The starting design was a helical minibinder of 63 residues, which laid its first and third helices against a bacterial PDZ domain-containing protein.

Target: MDKEKLSTVNSIFIESEIENIWWYLSTLEGWNNFLTDVAEHTENKNNNKIEIGDEVNFIIGELSNSSLCIILKEPNLIVFWDRYKGLLPDGTTRVYELHTSFELKQISEKLVKVTVKVDGYDTDEMMQWIRECGEMGWRQTLINLKCILELGLDLRNEIFNYPRIGVINYTATPEQLTEAKSPERGNYIRKVYSNSPSYHAGLIEGDIVTHINDKSVETYHKFVKALSSSSNRDHEVFLTIVRDGEILKKKIILTYDDQFTGMIDPAKTPLSEVEASRKEKSKIEDKQR

Starting design: MESLEELIEEFLYFFDEDDELGKEFKEELEKVFEENDEMTEEVREEIRQIIIRFLRKRRQSFR

Backbone model:
């Protein structure tokens, strides 16, 4: 039997000329104007356009990828084969390959359906986290693209720069709920990074987060929304967790430290320097255990 | 108009509806949609300025 690969799909309707949307997806400048910090050809080319066979380096904060344009059907379809490298808070990296397609479908005279499909996720827990992060990230990215095209506002920093608590988490599976003896759905805590707000609050691997400030967080998307909403006035949140059938409340101090937000400006601090710094910090923390 | 209303609903994702700032933002935008039947550039500019004002307030509140 073939091994199952998972995918994500995000769609949005944008009131714009299809050629204006296509420009954002088919040019290096376009990518930089709605999502990426860096978009550049890997070869020495003085061409803003992306063509079939081009390999492009993209950087979005701590996430980088080399993407090969494998399909280009202007103005309707562009497809990349992506090789990602994601930097983690402890200075380690995750590498993985995906295929990302962008489809533009003319619905009416000034209405275009934009669809982003990402294929190739394996089913393991780390890839579940990457898939759920990626699905949310593309939803947020499409909202920003719509805002740019319909209102002339680029809100990527407001959307992505929300406070964090220093964990890897995702939507708990039925098995994980059973293991924690949780009667409620929530987010499974896969990892708690050393010296993080969650570490100091006493969160541990296997905890099920059911609520943040009395808002149910049954899914990863709701978890992100709850943290994003908290950035307005609060420097702390109260988590309700289930651990081995016990309901616990934890107060967690929110952080904007780029170690956990991933909001790195590669023009100011190269990713290799960030990686080295995180590795050195992790070595010091391990010795102190 | 419907396209922009959908955008605004997704954008409210960033505000707690029980939060005073989020409630004020929602009320101002709802009033604009109730008072206008068609998307003119004047309506679009009013919506733009409401969003800009609330984002500025949001940034200030988390110093």

The structures and binding outcomes described here were all predicted, and none was measured. Residue numbers above 63 belong to the target, and lower ones belong to the binder unless marked otherwise.

From helix 1, L4, L7, F11 and F14 covered a largely hydrophobic patch that included target C147, L151, L155 and I159, while Y13 lay against M136 and K225. Helix 3 gathered I47, I51 and I52 around target L151 and L153, and R44, R48 and R58 hydrogen-bonded to the target backbone. Salt bridges joined D16 to K215 and R59 to E158. Each round edited the best design so far, called the reference, and was judged against it.

Round 1 introduced L7W and R58T, and the pair was disfavored by the calculation. L7 had touched target K146, C147 and L151, whereas tryptophan kept only K146. R58 had hydrogen-bonded to S231 and the backbone of S228, but the short threonine only grazed N232. The binder also shifted, and S3 lost its hydrogen bonds. Too much bulk at one position or too little reach at the other could explain the result.

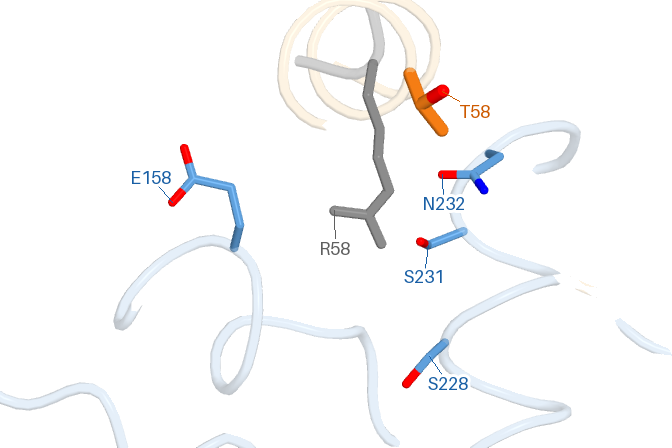
R58T is shown near target E158, S228, S231 and N232, with the old side chain gray, the new one orange and target residues blue. Here and below, any dashes link polar atoms that lie close in one sampled model; the description keeps to bonds found in a majority of the models.

In round 2, R48L and F62A were predicted to weaken binding greatly. R48 had hydrogen-bonded to the backbone of target L151 and rested on L153, while F62 had lain against S231, H235 and Y256. The variant could not be placed reliably, so its contacts are unknown. Leucine has no side-chain hydrogen-bond donor and alanine has no ring, and either loss may have mattered.

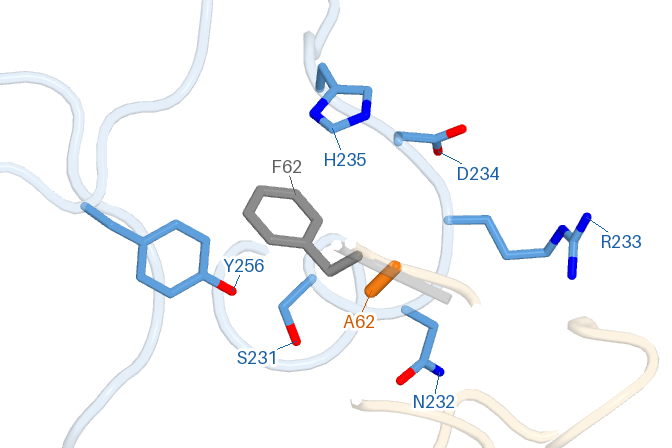
F62A is shown near target S231, N232, H235 and Y256, with the variant laid onto the earlier design's pose.

Round 3 combined L4F with Y13F, and the predicted effect was positive. F4 kept the contact with target L151 and added K146. At position 13, removing the hydroxyl gave up a hydrogen bond to the K225 backbone, but the ring now nestled among H221, V224 and S228 as well as M136 and K225. Broader nonpolar packing plausibly helped, although the share of each edit is unknown. Both were carried into the new reference.

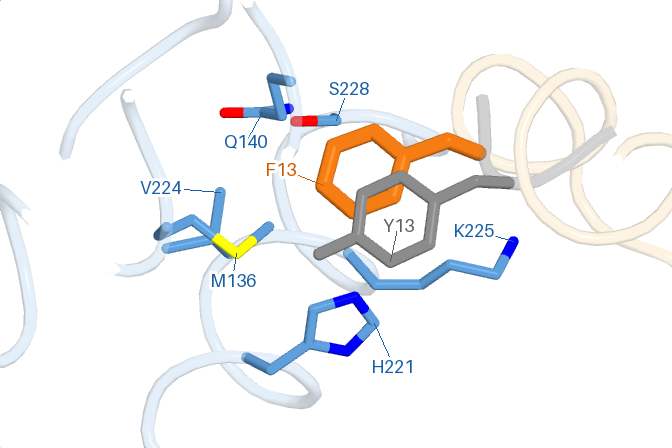
Y13F is shown among target M136, H221, V224, K225 and S228.

With F4Q and L55R, the design in round 4 ranked far lower. Glutamine held neither of the contacts that F4 had made with target K146 and L151. R55 turned the leucine's contact with E158 into a salt bridge, touched L155 and hydrogen-bonded to the backbone of D154. These gains may have been too small to offset the missing ring, or drawing a charge out of water may have carried its own cost.

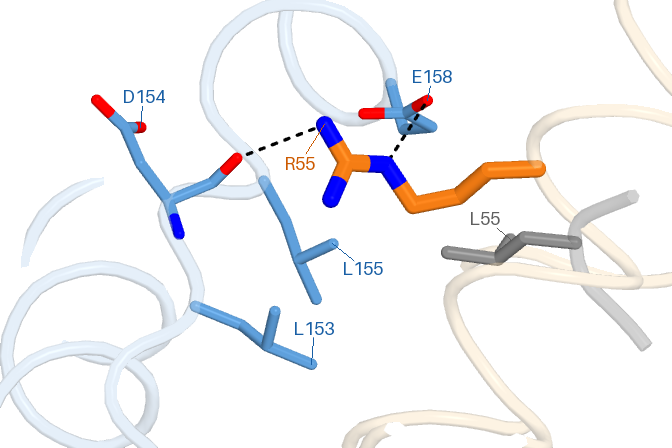
L55R is shown beside target L153, D154, L155 and E158.

The edits of round 5, I47K and R48A, were predicted to impair binding severely. I47 had sat on target L151, which lysine scarcely reached. Alanine lost the arginine's hydrogen bond to the L151 backbone and only skimmed L153. Together the edits probably uncovered these two leucines, while bringing a charge close to a nonpolar surface.

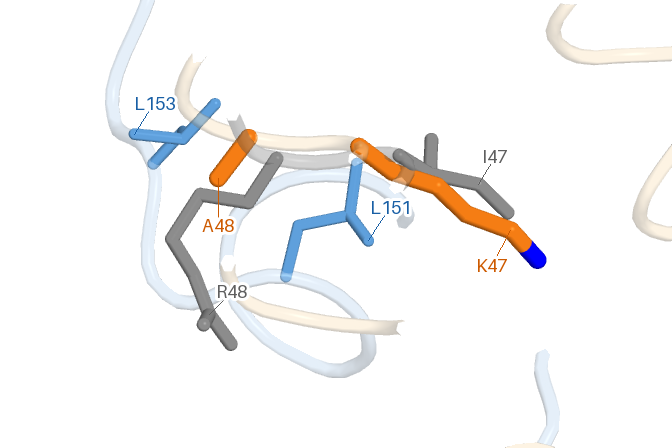
I47K and R48A are shown with target L151 and L153.

Round 6 tested F15I and R58Y, and the predicted effect was neutral. Position 15 lost its backbone hydrogen bond to target K225. Tyrosine gave up the arginine's bond to S228, but lay along S229, S230 and S231 and made a backbone-to-backbone hydrogen bond with N232. The pose moved, and the salt bridge from R59 to E158 broke. Gains and losses apparently balanced, and the reference was retained.

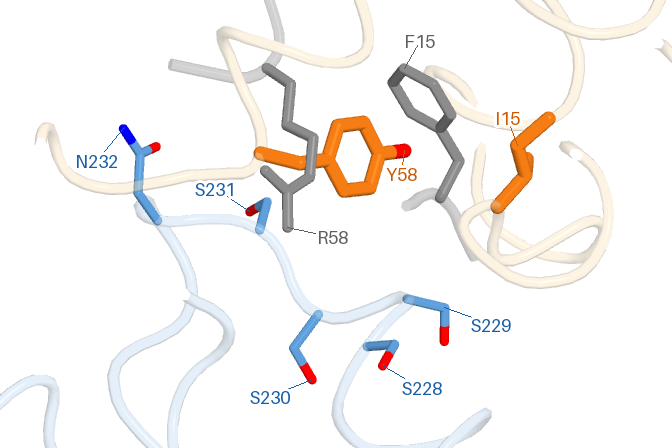
R58Y and F15I are shown with the target stretch from S228 to N232.

R44K and F62M, made in round 7, were disfavored by the calculation. Lysine preserved the salt bridge with target E15, but lost the arginine's hydrogen bond to the E150 backbone and its contact with L151. Methionine stayed on S231 and also reached Y256. Keeping a charge therefore did not keep every interaction, although the loss of the ring at position 62 could also have been responsible.

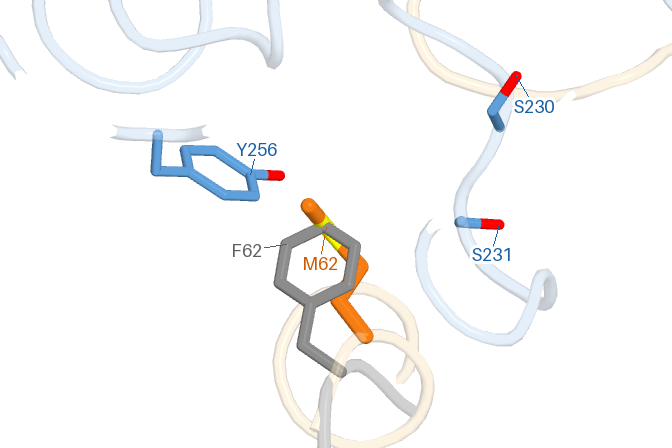
F62M is shown near target S230, S231 and Y256.

Round 8 paired R44K with F4W, and the design ranked about level with the reference. Tryptophan extended the contacts of F4 to target C147 and E150, hydrogen-bonding to the latter. K44 this time touched L151 but made neither of the arginine's polar interactions. The larger ring seemed to be accommodated and may have compensated for the lysine. Neither edit was kept.

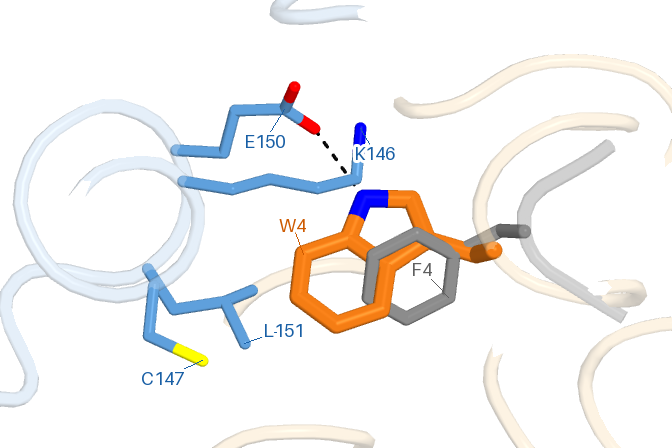
F4W is shown against target K146, C147, E150 and L151.

For F13V and R59K in round 9, the predicted effect was negative. Of the pocket that F13 had occupied between target M136 and S228, valine reached only K225. K59 made no lasting contact where arginine had paired with E158. Each edit preserved the general chemistry of its side chain but shortened it, which suggests that reach mattered at one site or both.

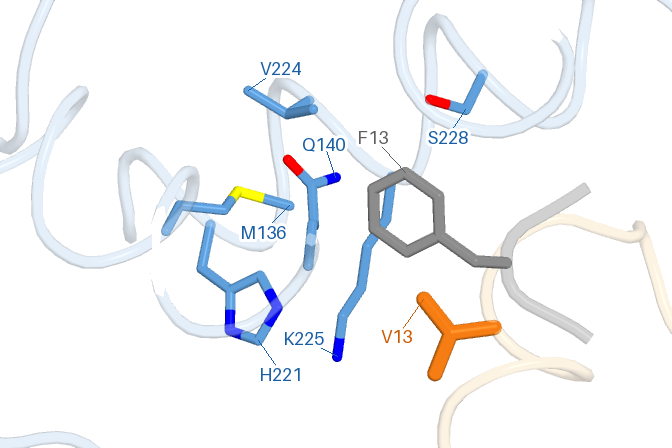
F13V is shown among target M136, H221, V224, K225 and S228.

Round 10 brought F13I and F14D, which were strongly disfavored by the calculation. Isoleucine kept none of the ring's contacts. F14 had rested on target E158 and I159, whereas aspartate lay by K225 and S229. A carboxylate would be expected to suit the old site poorly, since one neighbor there was acidic and the other hydrophobic. The two substitutions also removed adjacent aromatic rings at once, so their costs cannot be separated.

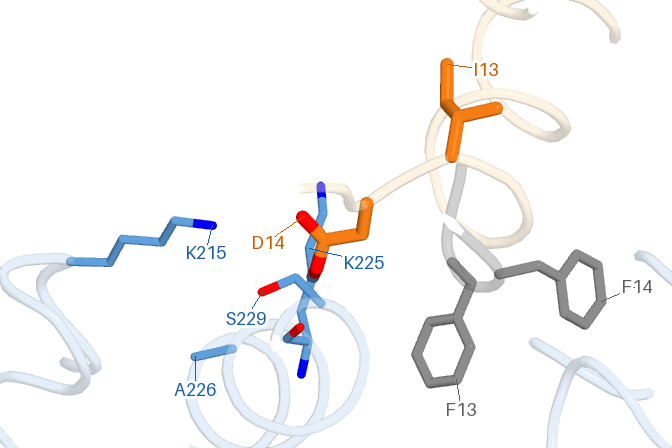
F13I and F14D are shown near target K215, K225, A226 and S229, with the old binder laid onto the new pose.

In round 11, F4E and D16Q were predicted to weaken binding. Like glutamine before it, glutamate at position 4 failed to hold target K146 and L151. Neutral Q16 could not replace the aspartate's salt bridge with K215 and merely brushed K225. The pair thus put a charge where nonpolar packing seemed preferred and removed one that had a partner.

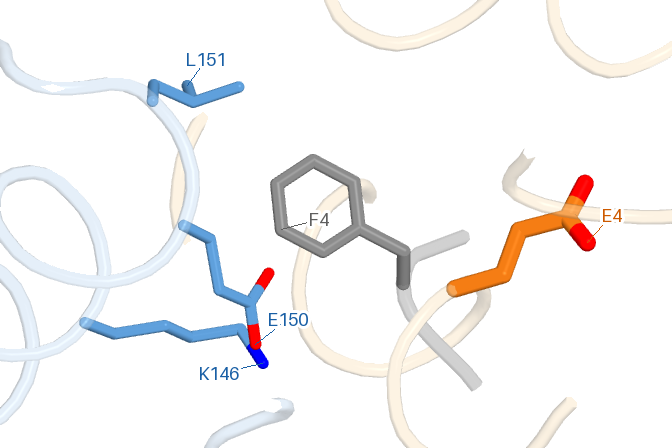
F4E is shown with target K146, E150 and L151.

Round 12 made E2D and R63Q, and the design ranked lower. Neither position had a stable contact with the target before or after. Elsewhere, L12 lost a backbone hydrogen bond to K225 and R44 slipped off L151, but the contacts offer no clear link between the edits and the outcome.

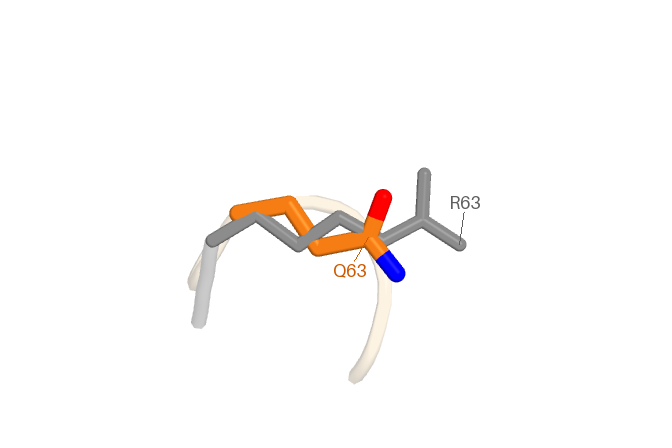
R63Q is shown with the old binder laid onto the new pose and no target residue near enough to draw.

L7A and F11Y followed in round 13 and were predicted to strengthen binding. Alanine relinquished the leucine's contact with target K146. Where F11 had touched C147 and L155, tyrosine lay against K146 and L151 and hydrogen-bonded to E150. The binder shifted, bringing E10 onto target I12 and drawing binder F13 away from H221, V224 and K225. The small residue at position 7 may have made room for the tyrosine one helical turn away, though neither edit was tested alone. This variant became the reference.

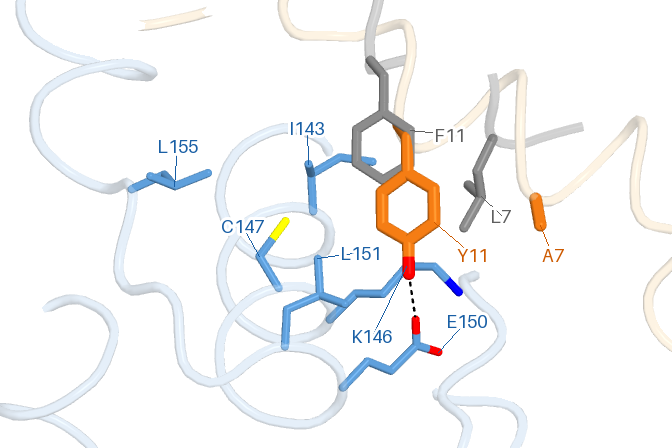
F11Y and L7A are shown with target K146, C147, E150, L151 and L155.

Round 14, with E5F and E10D, left predicted binding essentially unchanged. Position 5 stayed clear of the target with either side chain, so the added ring had nothing there to cover. Aspartate at position 10 reproduced the glutamate's contact with target I12 and its salt bridge with K146, suggesting that either acid could serve. The edits were not carried forward.

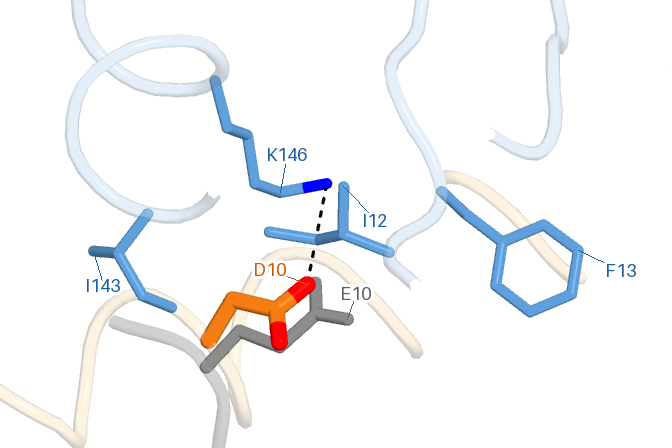
E10D is shown beside target residues I12, F13, I143 and K146.

In round 15, M39W and R48K were predicted to improve binding. The loop methionine had touched target E15, and the broader tryptophan spanned both that residue and E150. Lysine lost the arginine's hydrogen bonds to the backbones of L151 and G152 but remained on L153, so those bonds were dispensable in this setting. Binder E10 also gained a hydrogen bond to the backbone of target F13. The added aromatic surface is a plausible cause, but its effect was not isolated. Both edits were kept.

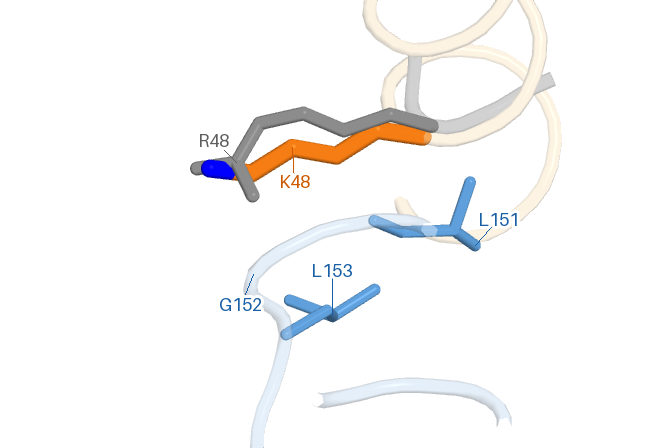
R48K is shown next to target L151, G152 and L153.

The design from round 15 was the best overall. It carried L4F, L7A, F11Y, Y13F, M39W and R48K, ranked far higher than the starting design, and had a confidently predicted interface.

Final design: MESFEEAIEEYLFFFDEDDELGKEFKEELEKVFEENDEWTEEVREEIKQIIIRFLRKRRQSFR

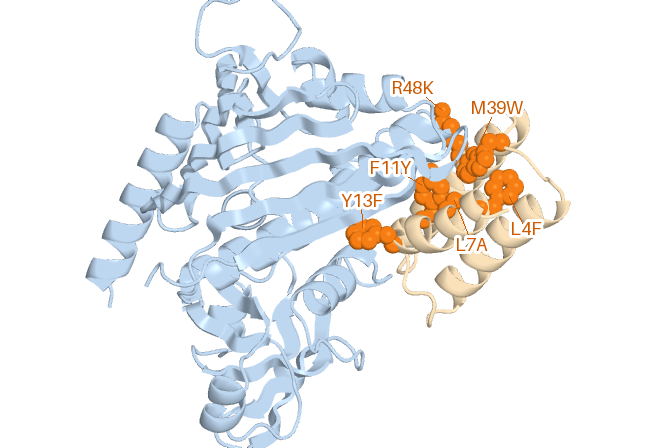
The whole final complex is shown with the target pale blue, the binder pale orange and the side chains that differ from the start as orange spheres.

The predictions favor a binder that covers the target's hydrophobic surface with aromatic rings from helix 1 and aliphatic side chains from helix 3. In the final model, binder F13 lay on M136, Q140 and I143, and F14 on I143, C147, L155 and I159. Y11 combined packing with a hydrogen bond to E150, alongside a small residue at position 7. I47, I51, I52 and L55 covered target L151, L153 and L155, while W39 and F62 added aromatic contacts from loops. Designs with a ring at position 4 also fared well, although F4 had no steady contact in the final pose.

Around this core, the predictions favor matched charges and long polar side chains: acids at positions 10 and 16 facing K146 and K215, arginine at 44 reaching the E150 backbone, arginines at 58 and 59 facing E158, and a long basic residue at 48 lying across L153. Because edits came in pairs, the warnings for single positions are inferences. The designs that ranked lower argue against glutamine or glutamate at position 4, great bulk at 7, valine or isoleucine at 13, charges at 14, 47 or 55, leucine or alanine at 48, a short side chain at 58, and removal of the ring at 62.